Fitting a nanobody to a hydrophobic patch on uridine kinase

A patch of leucine, valine and phenylalanine edged with polar groups poses a double problem: a binder must cover the nonpolar surface closely without leaving charges or hydrogen-bonding groups buried and unpaired. Here the patch lies across helical, strand and loop residues of a bacterial uridine kinase, and the binder is a nanobody. All structures and outcomes below are computed predictions, and none has been tested in the laboratory.

Target sequence: PDRGRTLLAVDGVDGSGKTTFAEELAGVLSRPAVVIHLDRFLNPRAIRYRRGRTSPEGFWLDSYDYAAIVGDVLEPISREGSGWYREACHDLATDSALDLPPVRAPGDAVVIVEGLFLHRDELVSFWDSSIFLDVPFSETARRMARRDGSNPDPEHESMGRY

Starting nanobody: EVQLVESGGGLVQPGGSLRLSCAASGRTFIFTLDGWFRQAPGQEREFVALILIEDGFTDYSDSAKGRFTISRDNAKNTVYLQMNSLKPEDTGVYFCAAFRLTSGGWSYWGQGTQVTVSS

The two are predicted to dock like this:
């Protein structure tokens, strides 16, 4: 029964219900659950908007601190990791860095990571399972991805959004 | 409107097996999570199993682990619960449910199918 942590990605467009879905799923699981919100790993405004507030390239490249996500969260909570991760690195409201102490994920936890761009190359290899939440207009792409396998094409889905 | 119809319940001896089915019709929303719940007389409804439709991730209650298997046929829009090694304490009405994304919870429920485990 104790097979280590399971990492589940909940990806999707803004307003698709990712946060609500992740929290509701966590509430119904029988295993311990940890929910990680990637908006707590955003870069400061100076970096996020260095290519302009409306740049699709900036949104893709500069929104998140991917090094912190990988080094402070995903590597530690993976099956071979220590289990000690950081819950956040950035406070969006104050645009300030956070230096939180690490916390421990239970050894049998389902770790649910919700955010944007979770299927990008830097992150895709971490997920044991993944879900992409979409608006009804994109339902055909999700159905086709499910028919081709359990993991949608990360480059296709990511590029299709931006 | 969404309708969920369970079938496959019945009377079975301890140690026996049953396979429950839940056929869905009328879906106009994206549902990414299906589940089974059960309720014994005088008890609160309790979680049994869930499945994420897109990726097939599953989770089970402690009482179901190792004995029950949830699965889904996406082409038929049908979710299954294979119940093996049944015990008298598994007796109850089994409900399938669907998670409605926009409502933030389990918004649709079937009418239930009775499972009775008795010698």
């Amino acid at each position: 029964p104790d097979r280590g942590r399971t990492l589940l990605a909940v990806d999707g467009v803004d307003g698709s219900g990712k946060t609500t879905f992740a929290e509701e799923l966590a509430g119904v699981l029988s295993r311990p659950a940890v929910v990680i919100h990637l908006d707590r790993f955003l870069n400061p405004r100076a970096i996020r908007y260095r290519r302009g507030r409306t740049s699709p390239e900036g949104f893709w490249l500069d929104s998140y601190d991917y090094a912190a996500i990988v080094g402070d969260v995903l590597e530690p909570i993976s099956r071979e990791g220590s289990g000690w991760y950081r819950e956040a690195c950035h406070d969006l409201a104050t645009d300030s860095a956070l230096d939180l102490p690490p916390v421990r994920a239970p050894g049998d936890a389902v770790v649910i990571v919700e955010g944007l761009f979770l299927h990008r190359d830097e992150l895709v290899s971490f997920w044991d399972s993944s879900i992409f939440l979409d608006v009804p207009f994109s339902e055909t792409a999700r159905r086709m991805a499910r028919r081709d396998g359990s993991n949608p094409d990360p480059e296709h889905e990511s590029m299709g959004r931006y | 409107e969404v309708q969920l119809v369970e079938s496959g319940g019945g009377l079975v001896q301890p140690g026996g097996s049953l396979r429950l089915s839940c056929a869905a019709s009328g879906r106009t929303f994206i549902f990414t999570l299906d589940g089974w719940f059960r309720q014994a007389p005088g008890q609160e409804r309790e979680f049994v199993a869930l499945i994420l439709i897109e990726d097939g991730f599953t989770d089970y209650s402690d009482s179901a682990k190792g004995r029950f298997t949830i699965s889904r046929d996406n082409a038929k829009n049908t979710v299954y619960l294979q119940m093996n090694s049944l015990k008298p304490e598994d007796t109850g009405v089994y409900f399938c449910a669907a998670f409605r994304l926009t409502s933030g919870g389990w918004s649709y429920w079937g009418q239930g199918t009775q499972v009775t485990v008795s010698s």

Residues are numbered sequentially along each chain, not by an antibody convention. Each mutant is built from and compared with the working design, the best so far. Mutated residues always belong to the nanobody, and the residues they touch belong to the target.

1. The first mutant combines I30R, T32I, L33F and D55G. In CDR1, Ile30 has no lasting contact, Thr32 touches Phe21 and Leu133, and Leu33 touches Phe21 and Leu25. In CDR2, Asp55 hydrogen-bonds to Ser129 and the Ser130 backbone. The mutant is predicted to bind much more weakly, with no reliable placement on the target. Larger side chains may crowd Phe21, but no single cause can be identified.

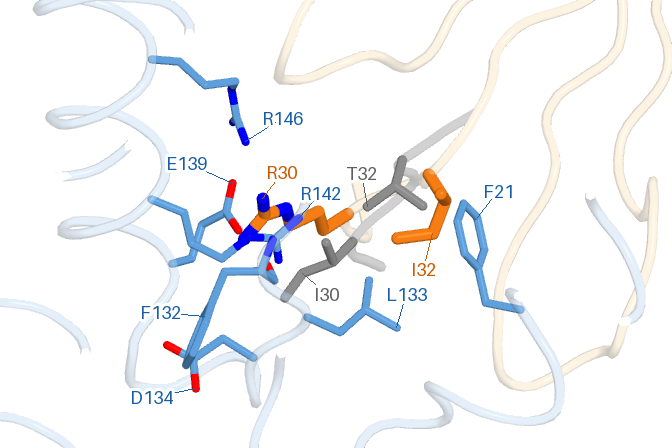
I30R and T32I overlaid on the earlier pose near target Phe21 and Leu133, with old side chains gray, new ones orange and target residues blue. In every panel, a dashed line is a polar contact in that particular model; the text follows the consensus of the predictions, so the two can differ.

2. T32N alters the contact with Phe21 and Leu133. D59E lengthens an aspartate that lies against Leu29 and hydrogen-bonds to the side chain and backbone of Ser30. The predicted effect is strongly negative, and the binding mode becomes uncertain. Glutamate keeps the charge, but its extra methylene could carry the carboxylate past Ser30.

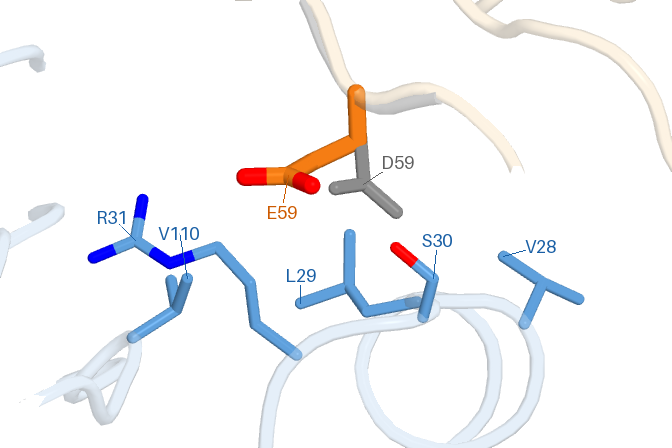
D59E overlaid on the earlier pose beside target Leu29, Ser30 and Arg31.

3. Next come I53L, F57Y, D59Q and L101V. Ile53 has no stable partner, Phe57 rests on Thr6, Leu29 and Val110, Asp59 holds Ser30, and Leu101 in CDR3 meets Phe21. Predicted binding is far weaker, and no dependable complex emerges. These modest substitutions may disturb both the largely nonpolar seat of Phe57 and the neighboring hydrogen bonds.

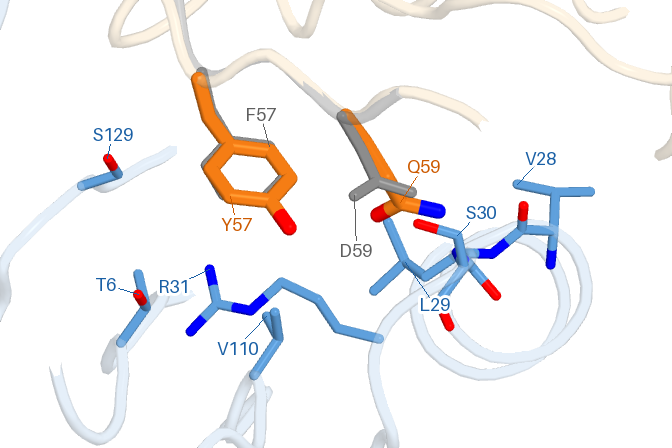
D59Q and F57Y overlaid on the earlier pose near target Thr6, Leu29, Ser30 and Val110.

4. T32N returns with E54Q, G56D and F99Y. Thr32 touches Phe21 and Leu133, Glu54 touches Ile131, Gly56 is free, and Phe99 lies against Phe21 and Glu24. This mutant is predicted to bind more tightly and becomes the working design. The nanobody shifts, and Tyr99 hydrogen-bonds to Glu24 while contacting Val28. Asn32 and Asp56 make no lasting contact, and Gln54 only grazes Ile131 and Phe132. The tyrosine hydroxyl, a suitable donor for a carboxylate, may contribute, though it is not tested alone. Since T32N is tolerated here, suspicion for mutant 2 falls on D59E.

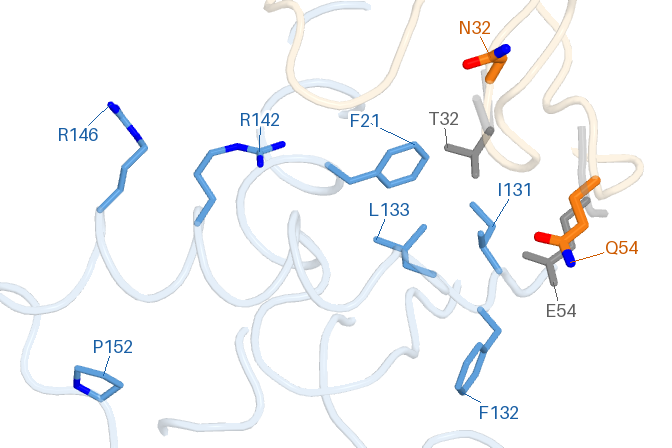
E54Q and T32N near target Phe21, Ile131, Phe132 and Leu133.

5. F31W and Q54W enlarge Phe31, which has no regular partner, and Gln54, which brushes Ile131 and Phe132. D55L replaces the hydrogen-bond partner of Ser129, and Y99F removes the hydroxyl bonded to Glu24. The predicted effect is large and negative, leaving no credible pose. Added bulk and lost polar contacts are both possible causes.

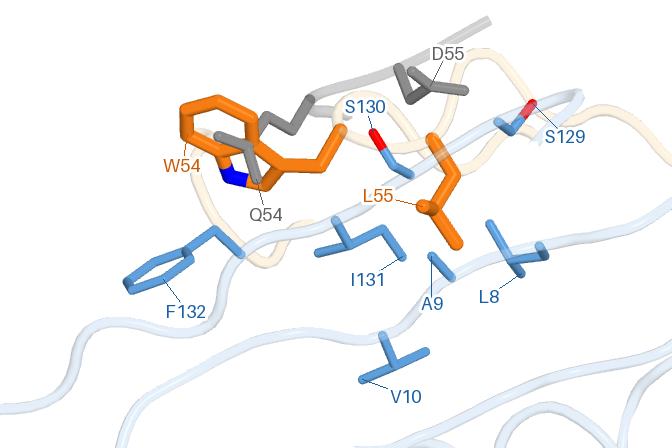
D55L and Q54W overlaid on the earlier pose near target Ser129, Ile131 and Phe132.

6. L33G and L50G remove leucines that now touch Leu25 and Leu29, respectively. D55R and Y99F alter the partners of Ser129 and Glu24. The mutant is predicted to bind far more weakly and cannot be placed with confidence. Glycine offers nothing to cover the target's leucines and may also loosen the nanobody's own structure.

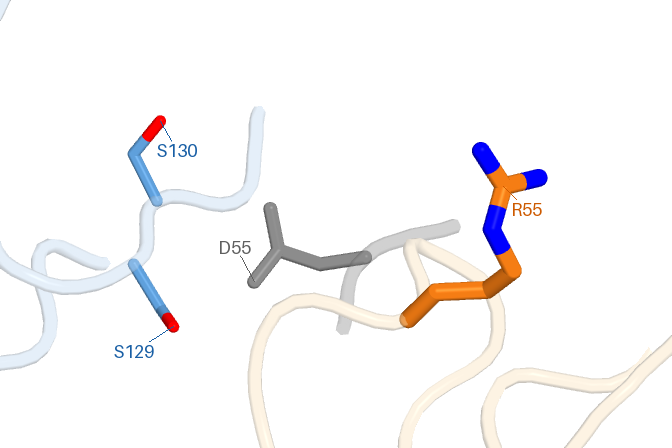
D55R overlaid on the earlier pose beside target Ser129 and Ser130.

7. F57Y and D59E change the residues on either side of Leu29, with Asp59 also bonded to Ser30. L101R and S103G replace a contact with Phe21 and a glancing one with Glu24. Predicted binding weakens sharply, and the pose is unreliable. Besides the recurring changes at 57 and 59, arginine brings a charge to a position that faced an aromatic ring.

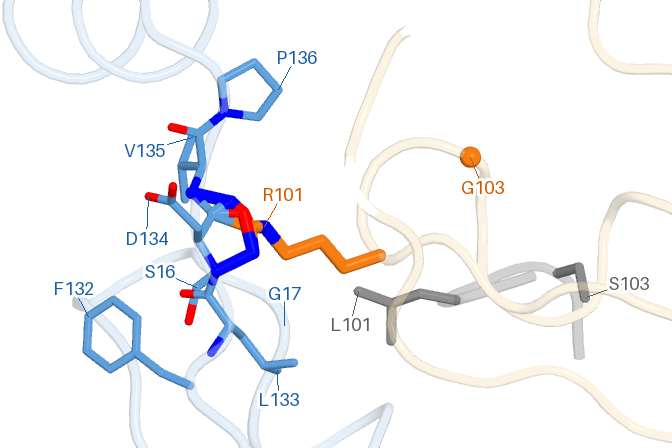
L101R and S103G with target Ser16, Gly17, Leu133 and Asp134.

8. This mutant carries F31V, L52P, D59E and L101F. Phe31 is unengaged, Leu52 touches Leu8 and Ile131, Asp59 bonds to Ser30, and Leu101 touches Phe21. The predicted effect is strongly negative, with no well-defined complex. Proline could distort CDR2, and D59E is already suspect, so little can be concluded about the other two mutations.

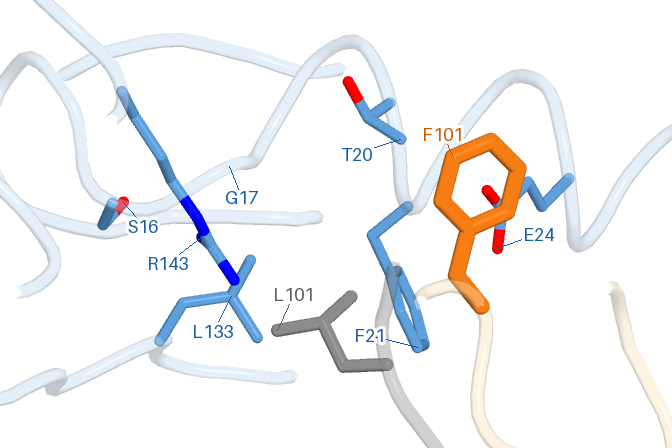
L101F overlaid on the earlier pose near target Thr20, Phe21 and Glu24.

9. F57M and D59H replace the ring on Thr6, Leu29 and Val110 and the carboxylate at Ser30. The pair is predicted to bind much more weakly and yields no trustworthy pose. Methionine is hydrophobic but lacks a flat, rigid face, and histidine is unlikely to reproduce aspartate's geometry. Either could be responsible.

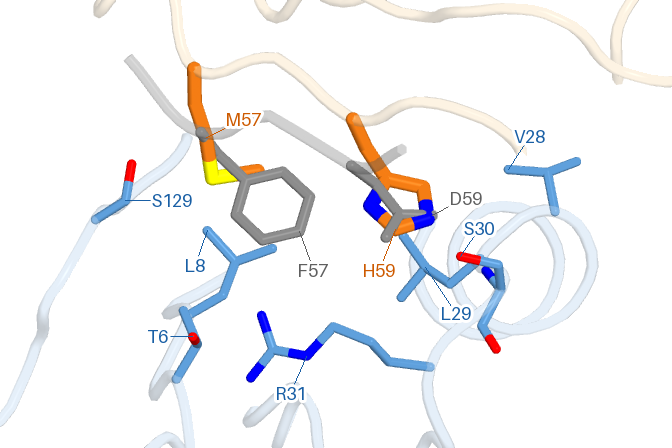
D59H and F57M near target Thr6, Leu29 and Ser30.

10. F57Y adds a hydroxyl to that same ring, while S103P replaces the serine that skims Glu24. Again the predicted effect is strongly negative and the placement uncertain. Asp59 is intact this time, which points to a poorly accommodated hydroxyl, a CDR3 constrained by proline, or both.

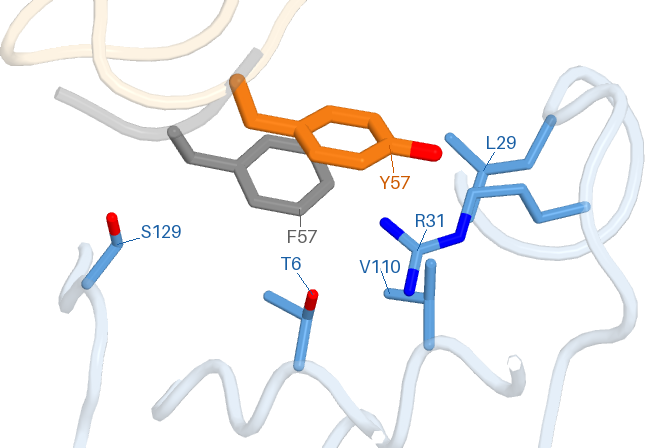
F57Y near target Thr6, Leu29 and Val110.

11. F31E puts a charge at a position without steady contacts, and D55A removes the carboxylate bonded to Ser129. The predicted effect is neutral, and the working design stands. In a shifted pose, Glu31 remains unengaged and Ala55 lightly touches Ser129, Ser130 and Ile131. The Asp55 hydrogen bond thus appears dispensable.

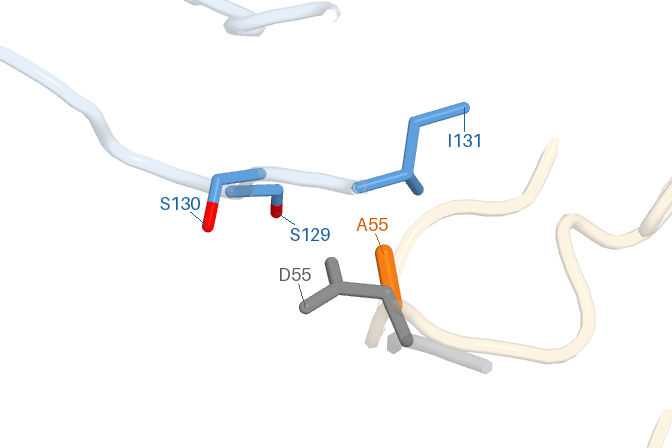
D55A beside target Ser129, Ser130 and Ile131.

12. D55G and T102G remove the side chain bonded to Ser129 and a threonine that grazes Thr20 and Glu24. The mutant is predicted to bind more tightly, and both glycines are carried forward. As the pose adjusts, Gly55 has no lasting contact, but the Gly102 backbone hydrogen-bonds to Glu24. Glycine may let CDR3 approach the carboxylate more closely, although the two contributions cannot be separated.

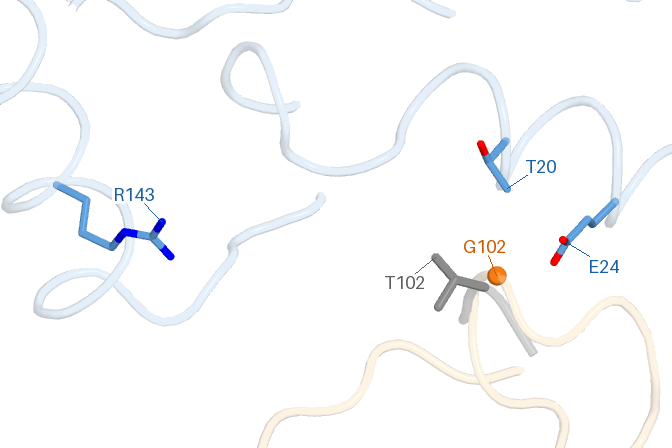
T102G near target Thr20, Glu24 and Arg143.

13. F31Y, L52K, D56T and F57I are made together. Phe31 is free, Leu52 touches Leu8, Asp56 brushes Ser129, and Phe57 still covers Thr6, Leu29 and Val110. Predicted binding is far weaker, with no convincing pose. Lysine would place a charge against a leucine, and branched isoleucine may fit poorly in the space left by a ring.

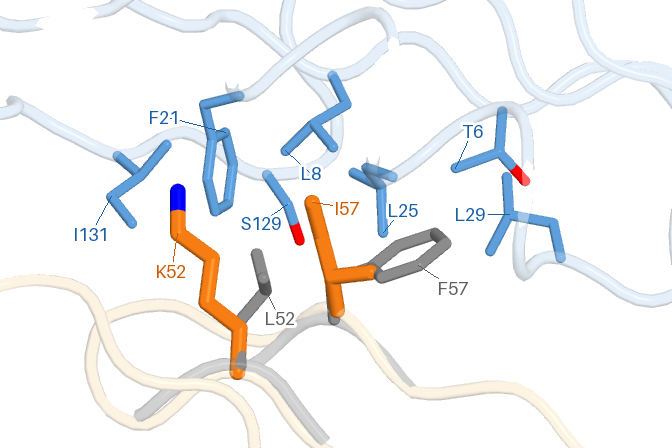
F57I and L52K overlaid on the earlier pose near target Thr6, Leu8 and Leu29.

14. F57S removes the ring from Thr6, Leu29 and Val110, and S103G removes a slight contact with Glu24. The predicted effect is large and negative, and no reliable complex forms in the model. Serine probably leaves this nonpolar surface uncovered, though a more flexible CDR3 could share the blame.

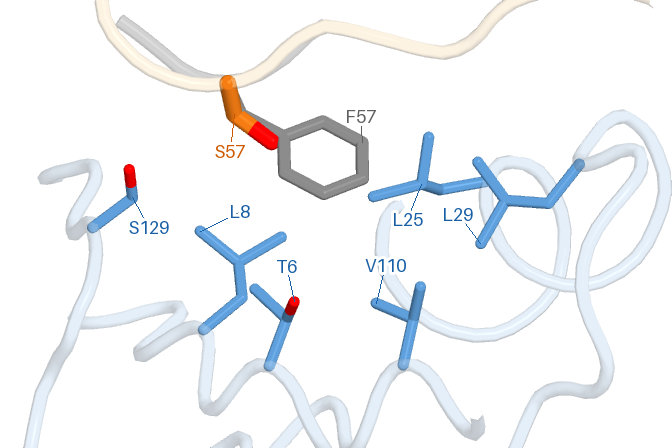
F57S overlaid on the earlier pose near target Thr6, Leu29 and Val110.

15. R100K and L101V replace an arginine that grazes Glu24 and the leucine on Phe21. Predicted binding is essentially unchanged, so neither is kept. The pose moves, with Lys100 still grazing Glu24 and Val101 touching Phe21 and Phe137. Preserving charge at 100 and hydrophobicity at 101 seems sufficient to maintain the interface.

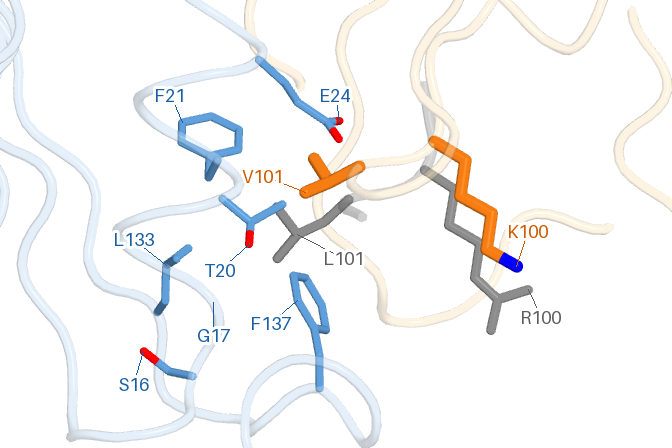
L101V and R100K near target Phe21, Glu24 and Phe137.

16. L33V shortens the leucine on Leu25, and Q54E restores a charge beside Ile131. G102S and S103G alter the residues that respectively bond to and skim Glu24. The mutant is predicted to bind much more weakly. In its displaced pose, Val33, Glu54 and Gly103 have no steady partners, and Ser102 gives up Glu24 for faint contacts with Phe137 and Met144. Losses on both the hydrophobic patch and its polar edge probably add up.

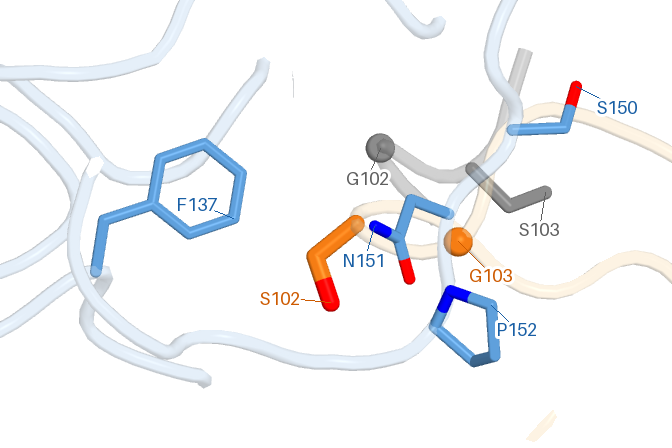
G102S and S103G, with the previous binder overlaid on the new pose, near target Phe137, Ser150 and Pro152.

17. F31I and G105V change residues without lasting contacts, L101F enlarges the leucine on Phe21, and G104S replaces a glycine that brushes Glu24. The predicted effect is positive, and all four are kept. In a shifted pose, Ile31 meets Phe21, Ile131 and Leu133, Phe101 spans Phe21, Glu24 and Leu25, and the Ser104 backbone bonds to Glu24. Val105 stays free. Elsewhere, the Gly55 backbone bonds to Ser129, and Asp59 gains contact with Arg31 while losing its bond to the Ser30 side chain. Fuller hydrophobic coverage and added hydrogen bonding to Glu24 plausibly share the credit.

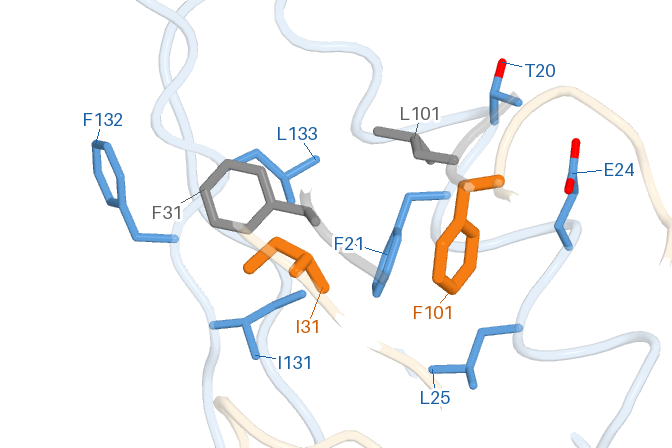
L101F and F31I near target Phe21, Glu24, Leu25, Ile131 and Leu133.

Mutant 17 is the best design overall. It carries F31I, T32N, E54Q, D55G, G56D, F99Y, L101F, T102G, G104S and G105V, has a confidently modelled interface, and is predicted to bind far more tightly than the starting nanobody.

Final nanobody: EVQLVESGGGLVQPGGSLRLSCAASGRTFIINLDGWFRQAPGQEREFVALILIQGDFTDYSDSAKGRFTISRDNAKNTVYLQMNSLKPEDTGVYFCAAYRFGSSVWSYWGQGTQVTVSS

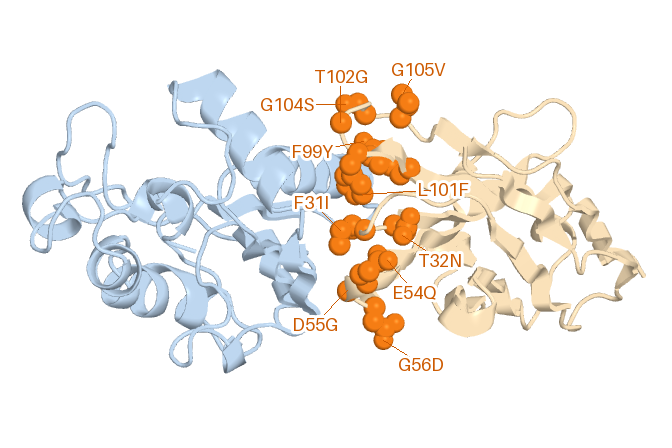
The final complex, with the target pale blue, the nanobody pale orange and side chains that differ from the start as orange spheres.

For this target, the predictions favor hydrophobic side chains across the center of the site. The nanobody's Ile31, Leu52 and Phe101 surround the target's Phe21, while Leu33 and Leu50 cover Leu25, Val28 and Leu29, and Phe57 sits on Thr6, Leu29 and Val110. At the edges, the target's Glu24 is best served by hydrogen-bond donors, here the Tyr99 hydroxyl and the backbone at 102 and 104. The target's Ser30 pairs with the nanobody's Asp59 and the backbone of Tyr60. A small residue suits position 55, and glycine suits 102.

The predictions argue against replacing Phe57 or Asp59, even conservatively, against shrinking the central leucines, and against charges at 52 or 101 or bulk at 55. Replacing Ser103 also accompanies large predicted losses, which its slight contact does not explain. Because every mutant combines several mutations, these preferences are inferences from recurring patterns.